Engineer: The target is a peptidase sequence from a viral metagenome, possibly one domain of it. The binder is a nanobody of 114 residues.
Target: MKTKKQILNKKVTEAFVKKNTWFSGTTRMNLGWGNGYVVIPKGHKLHGKSYDEIHNLIPSLRVNGGLTFSKDANNLDWDELPENSKDGWVVGFDTVRYGDTFERWSKENVIAEAEKLKKQLEKYV
Starting binder: QVQLVETGGGLVQPGGSLRLSCTASGFTIEDYGSTWYRQAPGKQRELVAVIASYPGRTNYTDSVRGRFTISRDNTKNMVYLQMNSLKPEDTAVYYCNVNSVKSWGQGTQVTVSS

In silico complex, binder last:
């Protein structure tokens, strides 16, 4: 039987992605399709932590360029936010690093990276 | 109501400098990636510079790298483009935009001519 903490963390943590609007037209800057995010539920130990604090707490955490986003979900008006994001904490990474490309960071690859981020955060108890 | 207003354009000589400003209203600009585009007459709009939403990582097209600097002032809800060492080929209408927001301002004209 899983503990309450394991069940709660697994049940509410969710990955999502957000398209970069500059990609949809003809652009001379080749960057990734979009950014990836994870909603951390209220009550999780990582809730409310800055991306620097999260990296300090999980030194093994790996995501493209490190985390570059950490904010209260209630302060975001994003259509991409999952329905269960109320009172959550959103962390994420971008695909605007030097060397990021649309080929490397296609929509499918951004989704996969966000899911990998989610799994790493779920392991932290 | 989402609005973006570009200012700071003008006529300058080659080698000159200009600072463009983009004032955002109706949303918190820090929460989104911001961009500068430009469009020369008869050409498609091209992306020039980006600043990530947080903590503000920047990137540039090769033709402006080292000459242009994008920045953000979160307290004023503004994005800037500092343009140095301007060339005639930088002549265009410059637009700011925000990742995931489809609203466009009217742009600001930059003309680099001797």
């Amino acid at each position: 039987m899983k503990t309450k903490k394991q069940i709660l963390n697994k049940k509410v943590t969710e990955a999502f992605v957000k398209k970069n609007t500059w990609f949809s037209g003809t652009t001379r800057m080749n960057l990734g399709w979009g950014n990836g995010y994870v909603v951390i539920p209220k009550g999780h130990k990582l809730h409310g932590k800055s991306y620097d604090e999260i990296h300090n707490l999980i030194p093994s955490l790996r995501v493209n360029g490190g985390l570059t986003f950490s904010k209260d979900a209630n302060n975001l008006d994003w259509d991409e936010l999952p329905e269960n994001s109320k009172d959550g904490w959103v962390v994420g990474f971008d695909t605007v690093r030097y060397g990021d490309t649309f080929e490397r960071w296609s929509k499918e690859n951004v989704i996969a990276e966000a899911e990998k981020l989610k799994k790493q955060l779920e392991k932290y108890v | 109501q989402v609005q973006l207003v570009e200012t700071g354009g003008g006529l300058v000589q080659p080698g000159g400098s200009l600072r463009l400003s983009c004032t955002a209203s109706g949303f918190t600009i820090e929460d989104y990636g911001s961009t500068w585009y430009r469009q020369a007459p008869g050409k498609q709009r091209e992306l020039v510079a980006v600043i990530a939403s947080y903590p503000g990582r920047t990137n540039y097209t090769d033709s402006v790298r080292g000459r242009f600097t994008i920045s953000r002032d979160n307290t004023k809800n503004m994005v800037y483009l500092q343009m140095n060492s301007l060339k005639p080929e930088d002549t265009a209408v410059y637009y700011c935009n925000v990742n995931s927001v489809k609203s466009w301002g009217q742009g600001t004209q930059v003309t680099v001519s001797s």
Numbering is sequential along each chain, not an antibody scheme. Where does the binder sit?

Analyst: Its three CDRs and some framework cover a mixed surface. Target W22, M29 and L31 form a greasy patch that meets binder V50 and L47. Around it lie charged target residues: K18, K71, D77 and D94. Binder D31 pairs with K71, R57 pairs with D94, and N99 hydrogen-bonds N20. What we call a binding effect here is a computed prediction, as are the structures; nothing is measured.

Engineer: Start in CDR2. Would R57Q plus N59S be a gain or a loss for binding to the target?

Analyst: A predicted loss. In the running best, R57 forms a salt bridge with target D94 and N59 hydrogen-bonds the backbone of V96. The mutant's interface isn't modelled confidently, so its new contacts can't be read. Q57 has no charge to offer D94, which probably hurts, but the two changes aren't separated.

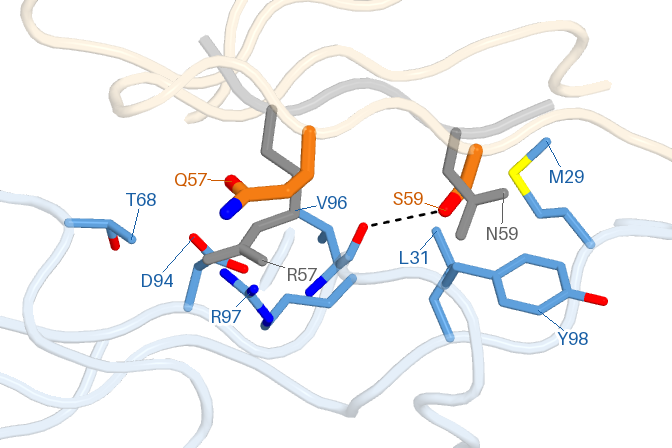
Close-up of R57Q and N59S near target D94, V96 and R97, with the old side chains gray, the new ones orange and the target's residues blue. Only one of the repeated predictions is pictured each time, with dashes for its possible hydrogen bonds; the text counts only contacts that most of the models share.

Engineer: Next, E30L in CDR1 with V50N and Y54W in CDR2. Does this mutant confer improved recognition of the target?

Analyst: No, recognition is predicted to worsen. V50 lies against target W22, M29 and L31, Y54 stacks against Y51, and E30 only grazes K71. N50 would set a polar amide against that greasy patch, a plausible cause. With no reliable pose, the share of each change stays open.

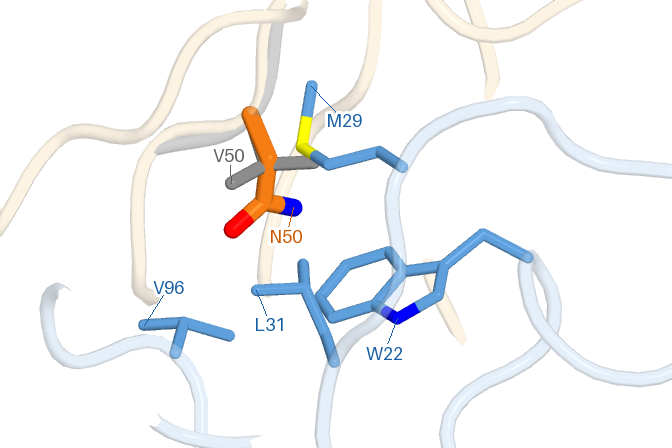
Close-up of V50N, laid onto the earlier design's pose, with target W22, M29, L31 and V96.

Engineer: Now V50I, with N99Y and V101Y in CDR3. Does it make the binder–target association less stable?

Analyst: Yes, the association is predicted to become less stable. V50I is a mild swap, greasy for greasy. N99 does more: it hydrogen-bonds target N20 and the backbone of T21, and rests on W22. Y99 trades that compact amide for a bulky ring, which may not fit. V101 has no steady contact to lose, and the mutant's own interface is unresolved.

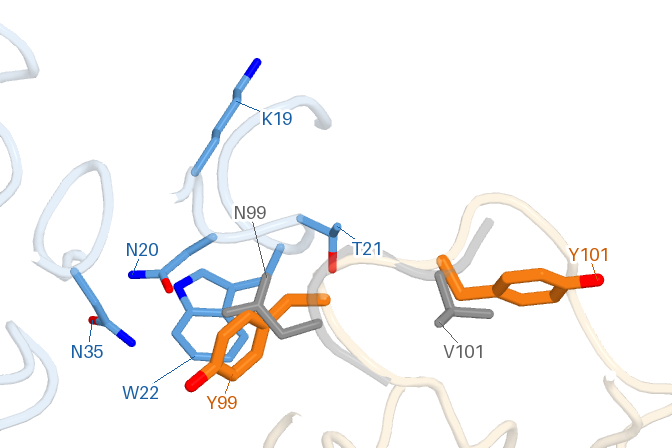
Close-up of N99Y and V101Y, laid onto the earlier design's pose, with target N20, T21 and W22.

Engineer: Would Y32F, V50D and R57K together be a gain or a loss for binding?

Analyst: A loss, and a large one by prediction. Y32 in CDR1 hydrogen-bonds target D77, and F32 has no hydroxyl to do so. K57 keeps R57's positive charge. The likeliest problem is D50, a negative charge facing W22, M29 and L31, though the model gives no dependable pose to confirm it.

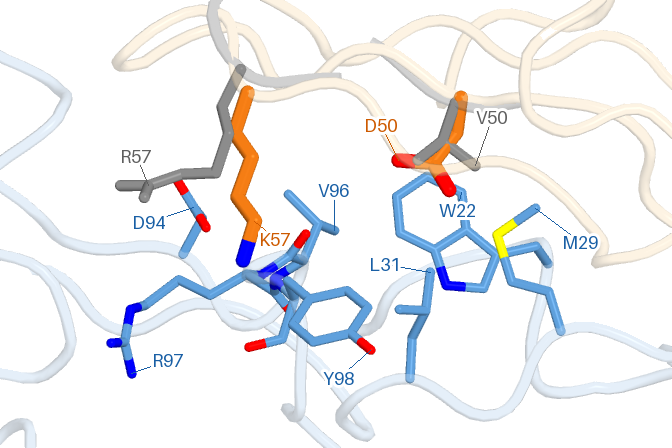
Close-up of V50D and R57K, laid onto the earlier design's pose, with target W22, M29, L31 and D94.

Engineer: Does S53R in CDR2, with S100P and K102N in CDR3, confer improved recognition?

Analyst: No, recognition is expected to worsen. S100 hydrogen-bonds target K18 through its side chain and T21 through its backbone. P100 has no hydroxyl for K18, which may explain part of the result. S53 only brushes F69, and K102 has no steady contact. How the mutant would sit is uncertain.

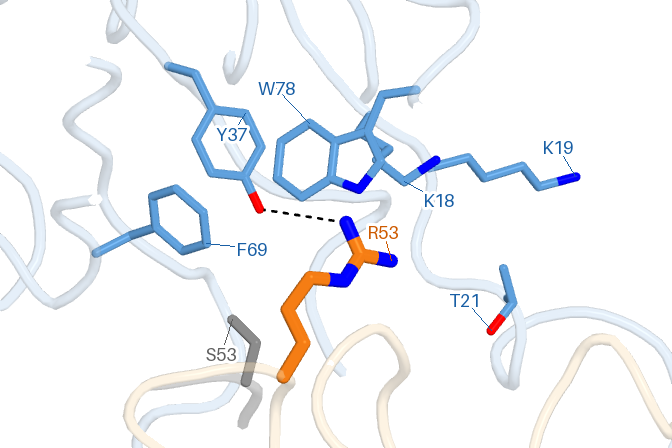
Close-up of S53R, with target F69, K18 and W78 among the residues drawn.

Engineer: D31E and N99L: does this pair make the association less stable?

Analyst: Yes, it is predicted to become less stable. E31 keeps the negative charge that D31 pairs with target K71. L99 can't replace the side-chain hydrogen bonds of N99 to N20 and the T21 backbone, so it is the likelier culprit. That remains an inference, as the pose is unclear.

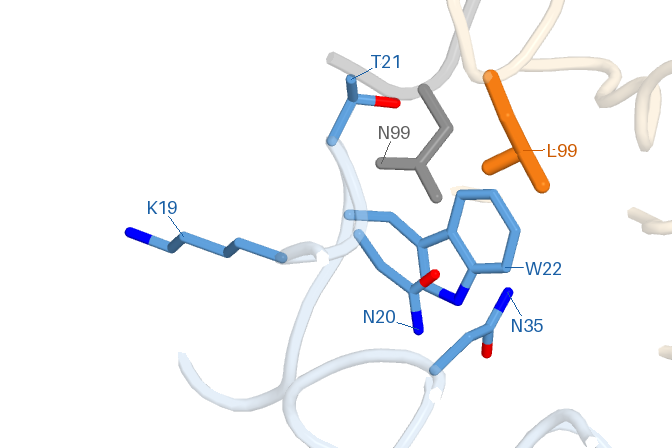
Close-up of N99L, with target N20, T21 and W22.

Engineer: Would V50M, N59W and N99Y be a gain or a loss?

Analyst: A large predicted loss. M50 is still greasy, but W59 and Y99 both put large aromatic rings where small amides hydrogen-bond the target, N59 to the V96 backbone and N99 to N20. Crowding is a reasonable guess. The predicted pose is too unsure to show it, or to divide the blame.

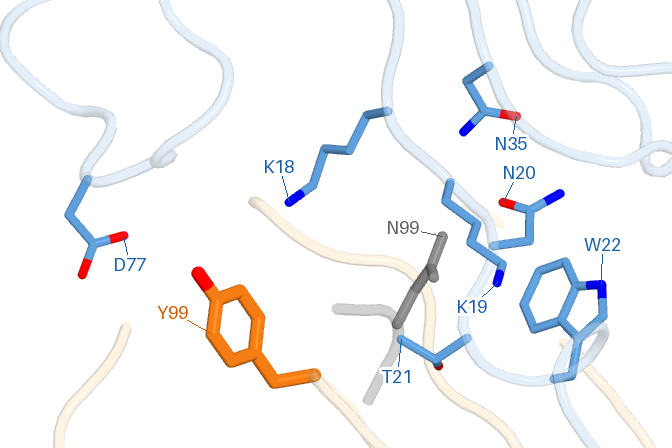
Close-up of N99Y, laid onto the earlier design's pose, with target K18, N20, T21 and W22.

Engineer: A52R and R57Y in CDR2, with S100R in CDR3. Does recognition improve?

Analyst: No, the prediction is that it worsens. Y57 gives up the positive charge that R57 sets against target D94, while R100 brings a positive charge towards K18, which should repel it. A52 barely reaches D94 and V96 beforehand. No trustworthy pose shows where R52 goes.

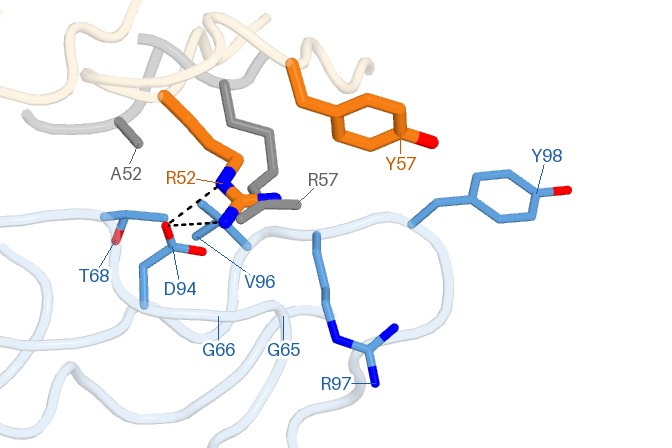
Close-up of R57Y and A52R, with target D94, V96 and R97.

Engineer: Does D31S with A52E and S53A make the association less stable?

Analyst: Yes, much less stable, by prediction. D31 has a salt bridge with target K71 and packs against L76; S31 is small and uncharged, so it probably supports neither. A52 and S53 have only marginal contacts to begin with. The three effects can't be told apart, and the new interface is not resolved.

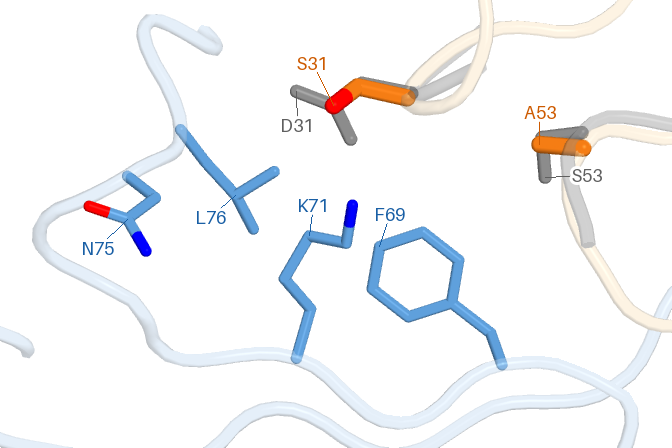
Close-up of D31S and S53A, laid onto the earlier design's pose, with target F69, K71, N75 and L76.

Engineer: V50S with N99D: a gain or a loss?

Analyst: A loss, again predicted to be large. S50 swaps a greasy side chain for a small polar one beside target W22, M29 and L31. D99 replaces an amide with a negative charge near N20. Either could plausibly hurt, and without a confident pose neither can be singled out.

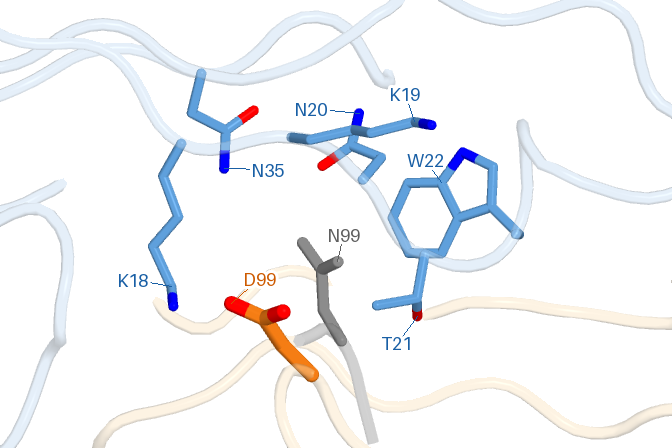
Close-up of N99D, laid onto the earlier design's pose, with target N20, T21 and W22.

Engineer: S34L in CDR1 with Y54D in CDR2. Does this mutant confer improved recognition?

Analyst: Yes, recognition is predicted to improve, and this mutant becomes the running best. Y54 only packs on target Y51; D54 hydrogen-bonds Y51 and packs on it and T68. L34 just touches W22. P55 loses its contacts with Y51 and T68, while R57 now packs on D94. The small acid's new hydrogen bond may help, but S34L came with it.

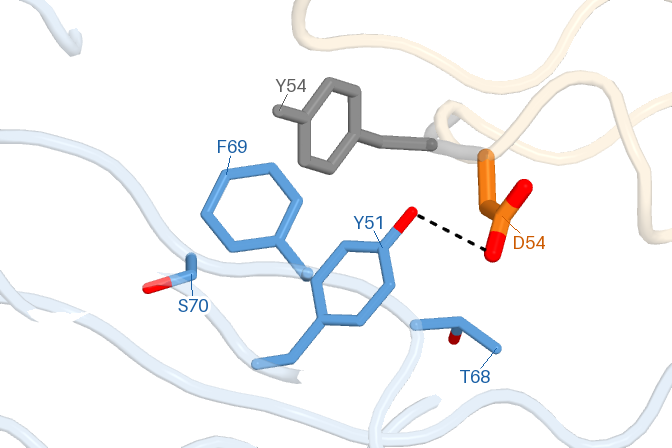
Close-up of Y54D, with target Y51, T68, F69 and S70.

Engineer: On that background, does D31Y with P55S and N99Q make the association less stable?

Analyst: No, it is predicted to become more stable, and the mutant is the new running best. D31 now packs only on target L76, while Y31 spreads over K71, N75 and L76. S55 gains packing and a backbone-to-backbone hydrogen bond with T68. Q99 keeps an amide, bonding N20 and packing on W22. D54 also shifts towards K71 and the S70 backbone. Wider aromatic contact at 31 is a likely contributor, not a proven one.

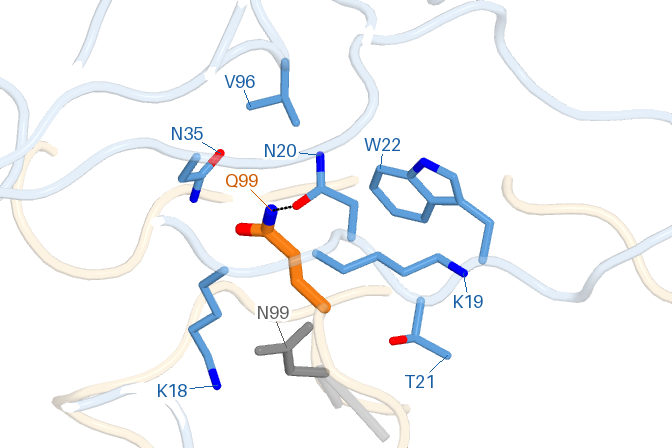
Close-up of N99Q, with target N20, T21 and W22.

Engineer: Three CDR2 changes now: V50W, S53W and D54M. A gain or a loss?

Analyst: A large predicted loss. D54 has a salt bridge with target K71 and hydrogen-bonds the S70 backbone; M54 has no charge for either role. W50 and W53 also add much bulk near V96 and F69. Losing the acid is a sensible suspect, but the pose is unreliable and the changes are pooled.

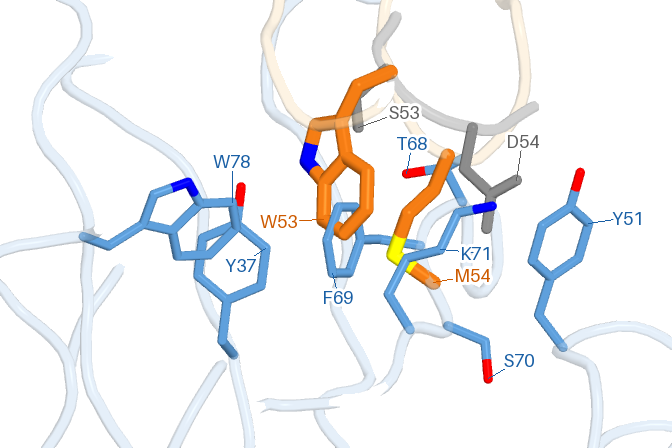
Close-up of D54M and S53W, laid onto the earlier design's pose, with target Y51, F69, S70 and K71.

Engineer: Does A52M with S53P and S100D confer improved recognition?

Analyst: Yes, predicted recognition improves, and this becomes the running best. M52 packs on target W22, D94 and V96, where A52 barely touched D94. P53 keeps the F69 contact. D100 replaces S100's hydrogen bond to K18 with a salt bridge, despite lying near the like-charged E80. Opposite charges at K18 probably help, as may M52's larger surface; the mutant doesn't separate them.

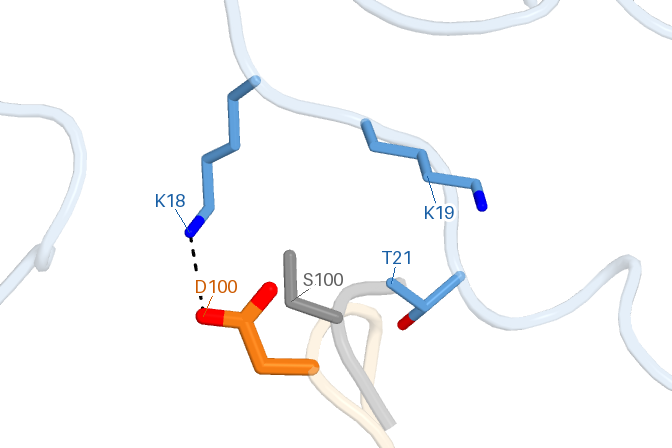
Close-up of S100D, with target K18, K19 and T21.

Engineer: Does Y31F with Y32N and G33P, all in CDR1, make the association less stable?

Analyst: No, predicted stability is about the same, so the running best stays. F31 keeps the packing on target K71, N75 and L76 but loses a backbone hydrogen bond to W78. N32 loses Y32's hydrogen bond to D77 and most of its W78 contact. P33 gains packing on W22. These gains and losses may cancel.

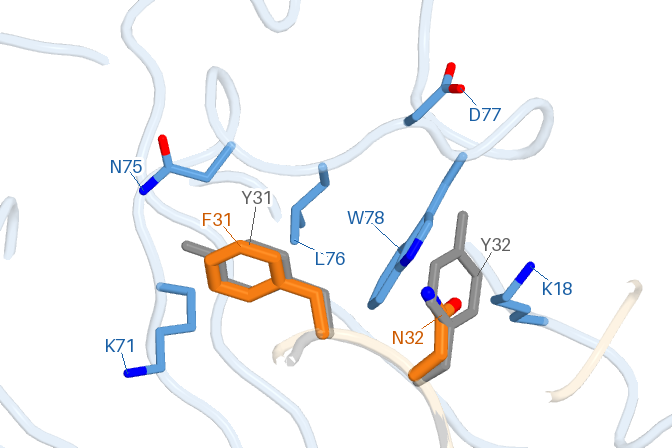
Close-up of Y31F and Y32N, with target K71, N75, L76, D77 and W78.

Engineer: Would Y31K, S55R and V101I be a gain or a loss?

Analyst: A predicted loss, so the running best is kept. K31 finds a salt bridge with target D77 but gives up K71 and N75, perhaps because K71 carries the same charge. R55 adds a salt bridge with D52 and holds T68. I101 loses V101's packing and backbone hydrogen bond at T21. The new charge pairs evidently don't compensate in the model.

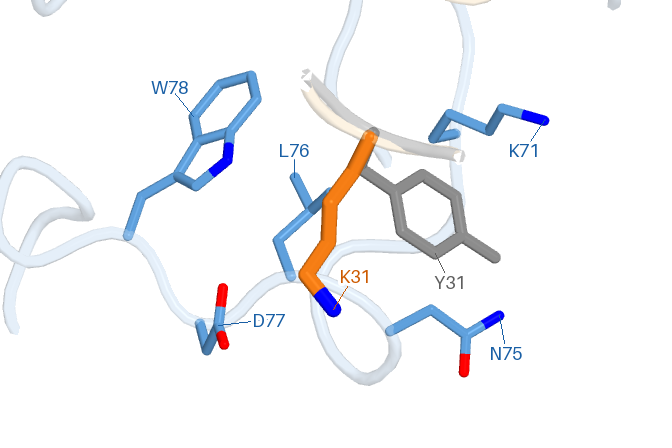
Close-up of Y31K, with target K71, N75, L76, D77 and W78.

Engineer: Which design is the overall best?

Analyst: The mutant that added A52M, S53P and S100D, on top of S34L, Y54D, D31Y, P55S and N99Q. It is predicted to bind far better than the start, through a confidently modelled interface.
Final binder: QVQLVETGGGLVQPGGSLRLSCTASGFTIEYYGLTWYRQAPGKQRELVAVIMPDSGRTNYTDSVRGRFTISRDNTKNMVYLQMNSLKPEDTAVYYCNVQDVKSWGQGTQVTVSS

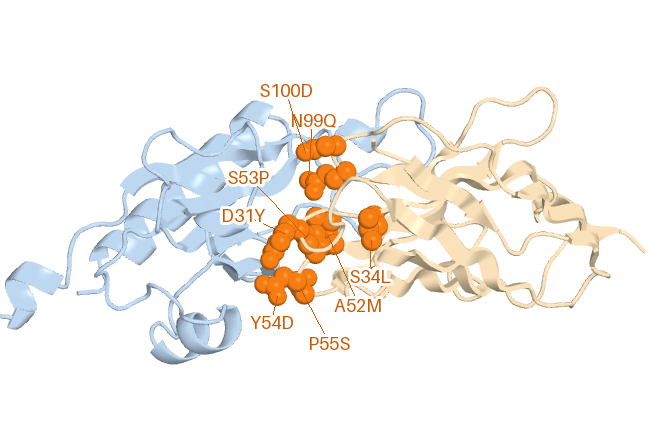
The whole final complex, target pale blue and binder pale orange, with the side chains that differ from the start as orange spheres.

Engineer: So what does this target want from a binder?

Analyst: The predictions favor a greasy centre with well-placed charges around it. At 50, keep V against target W22 and V96: polar, charged and bulkier replacements all appear in losing mutants, though never alone. At 52, M adds useful packing. At 31, favor an aromatic ring over K71, N75 and L76; Y and F score alike in the model, while S and K sit in losing mutants. At 54, an acid suits K71, and W or M does not appear to. At 57, keep R for D94, since Q, K and Y all come with losses. At 59, keep N for the backbone hydrogen bonds. At 99, an amide suits N20, with Q in a winning mutant and Y, L and D in losing ones. At 100, an acid suits K18; avoid a positive charge or P. Most of these changes were tested together, so each preference is a lead to isolate, not a settled rule.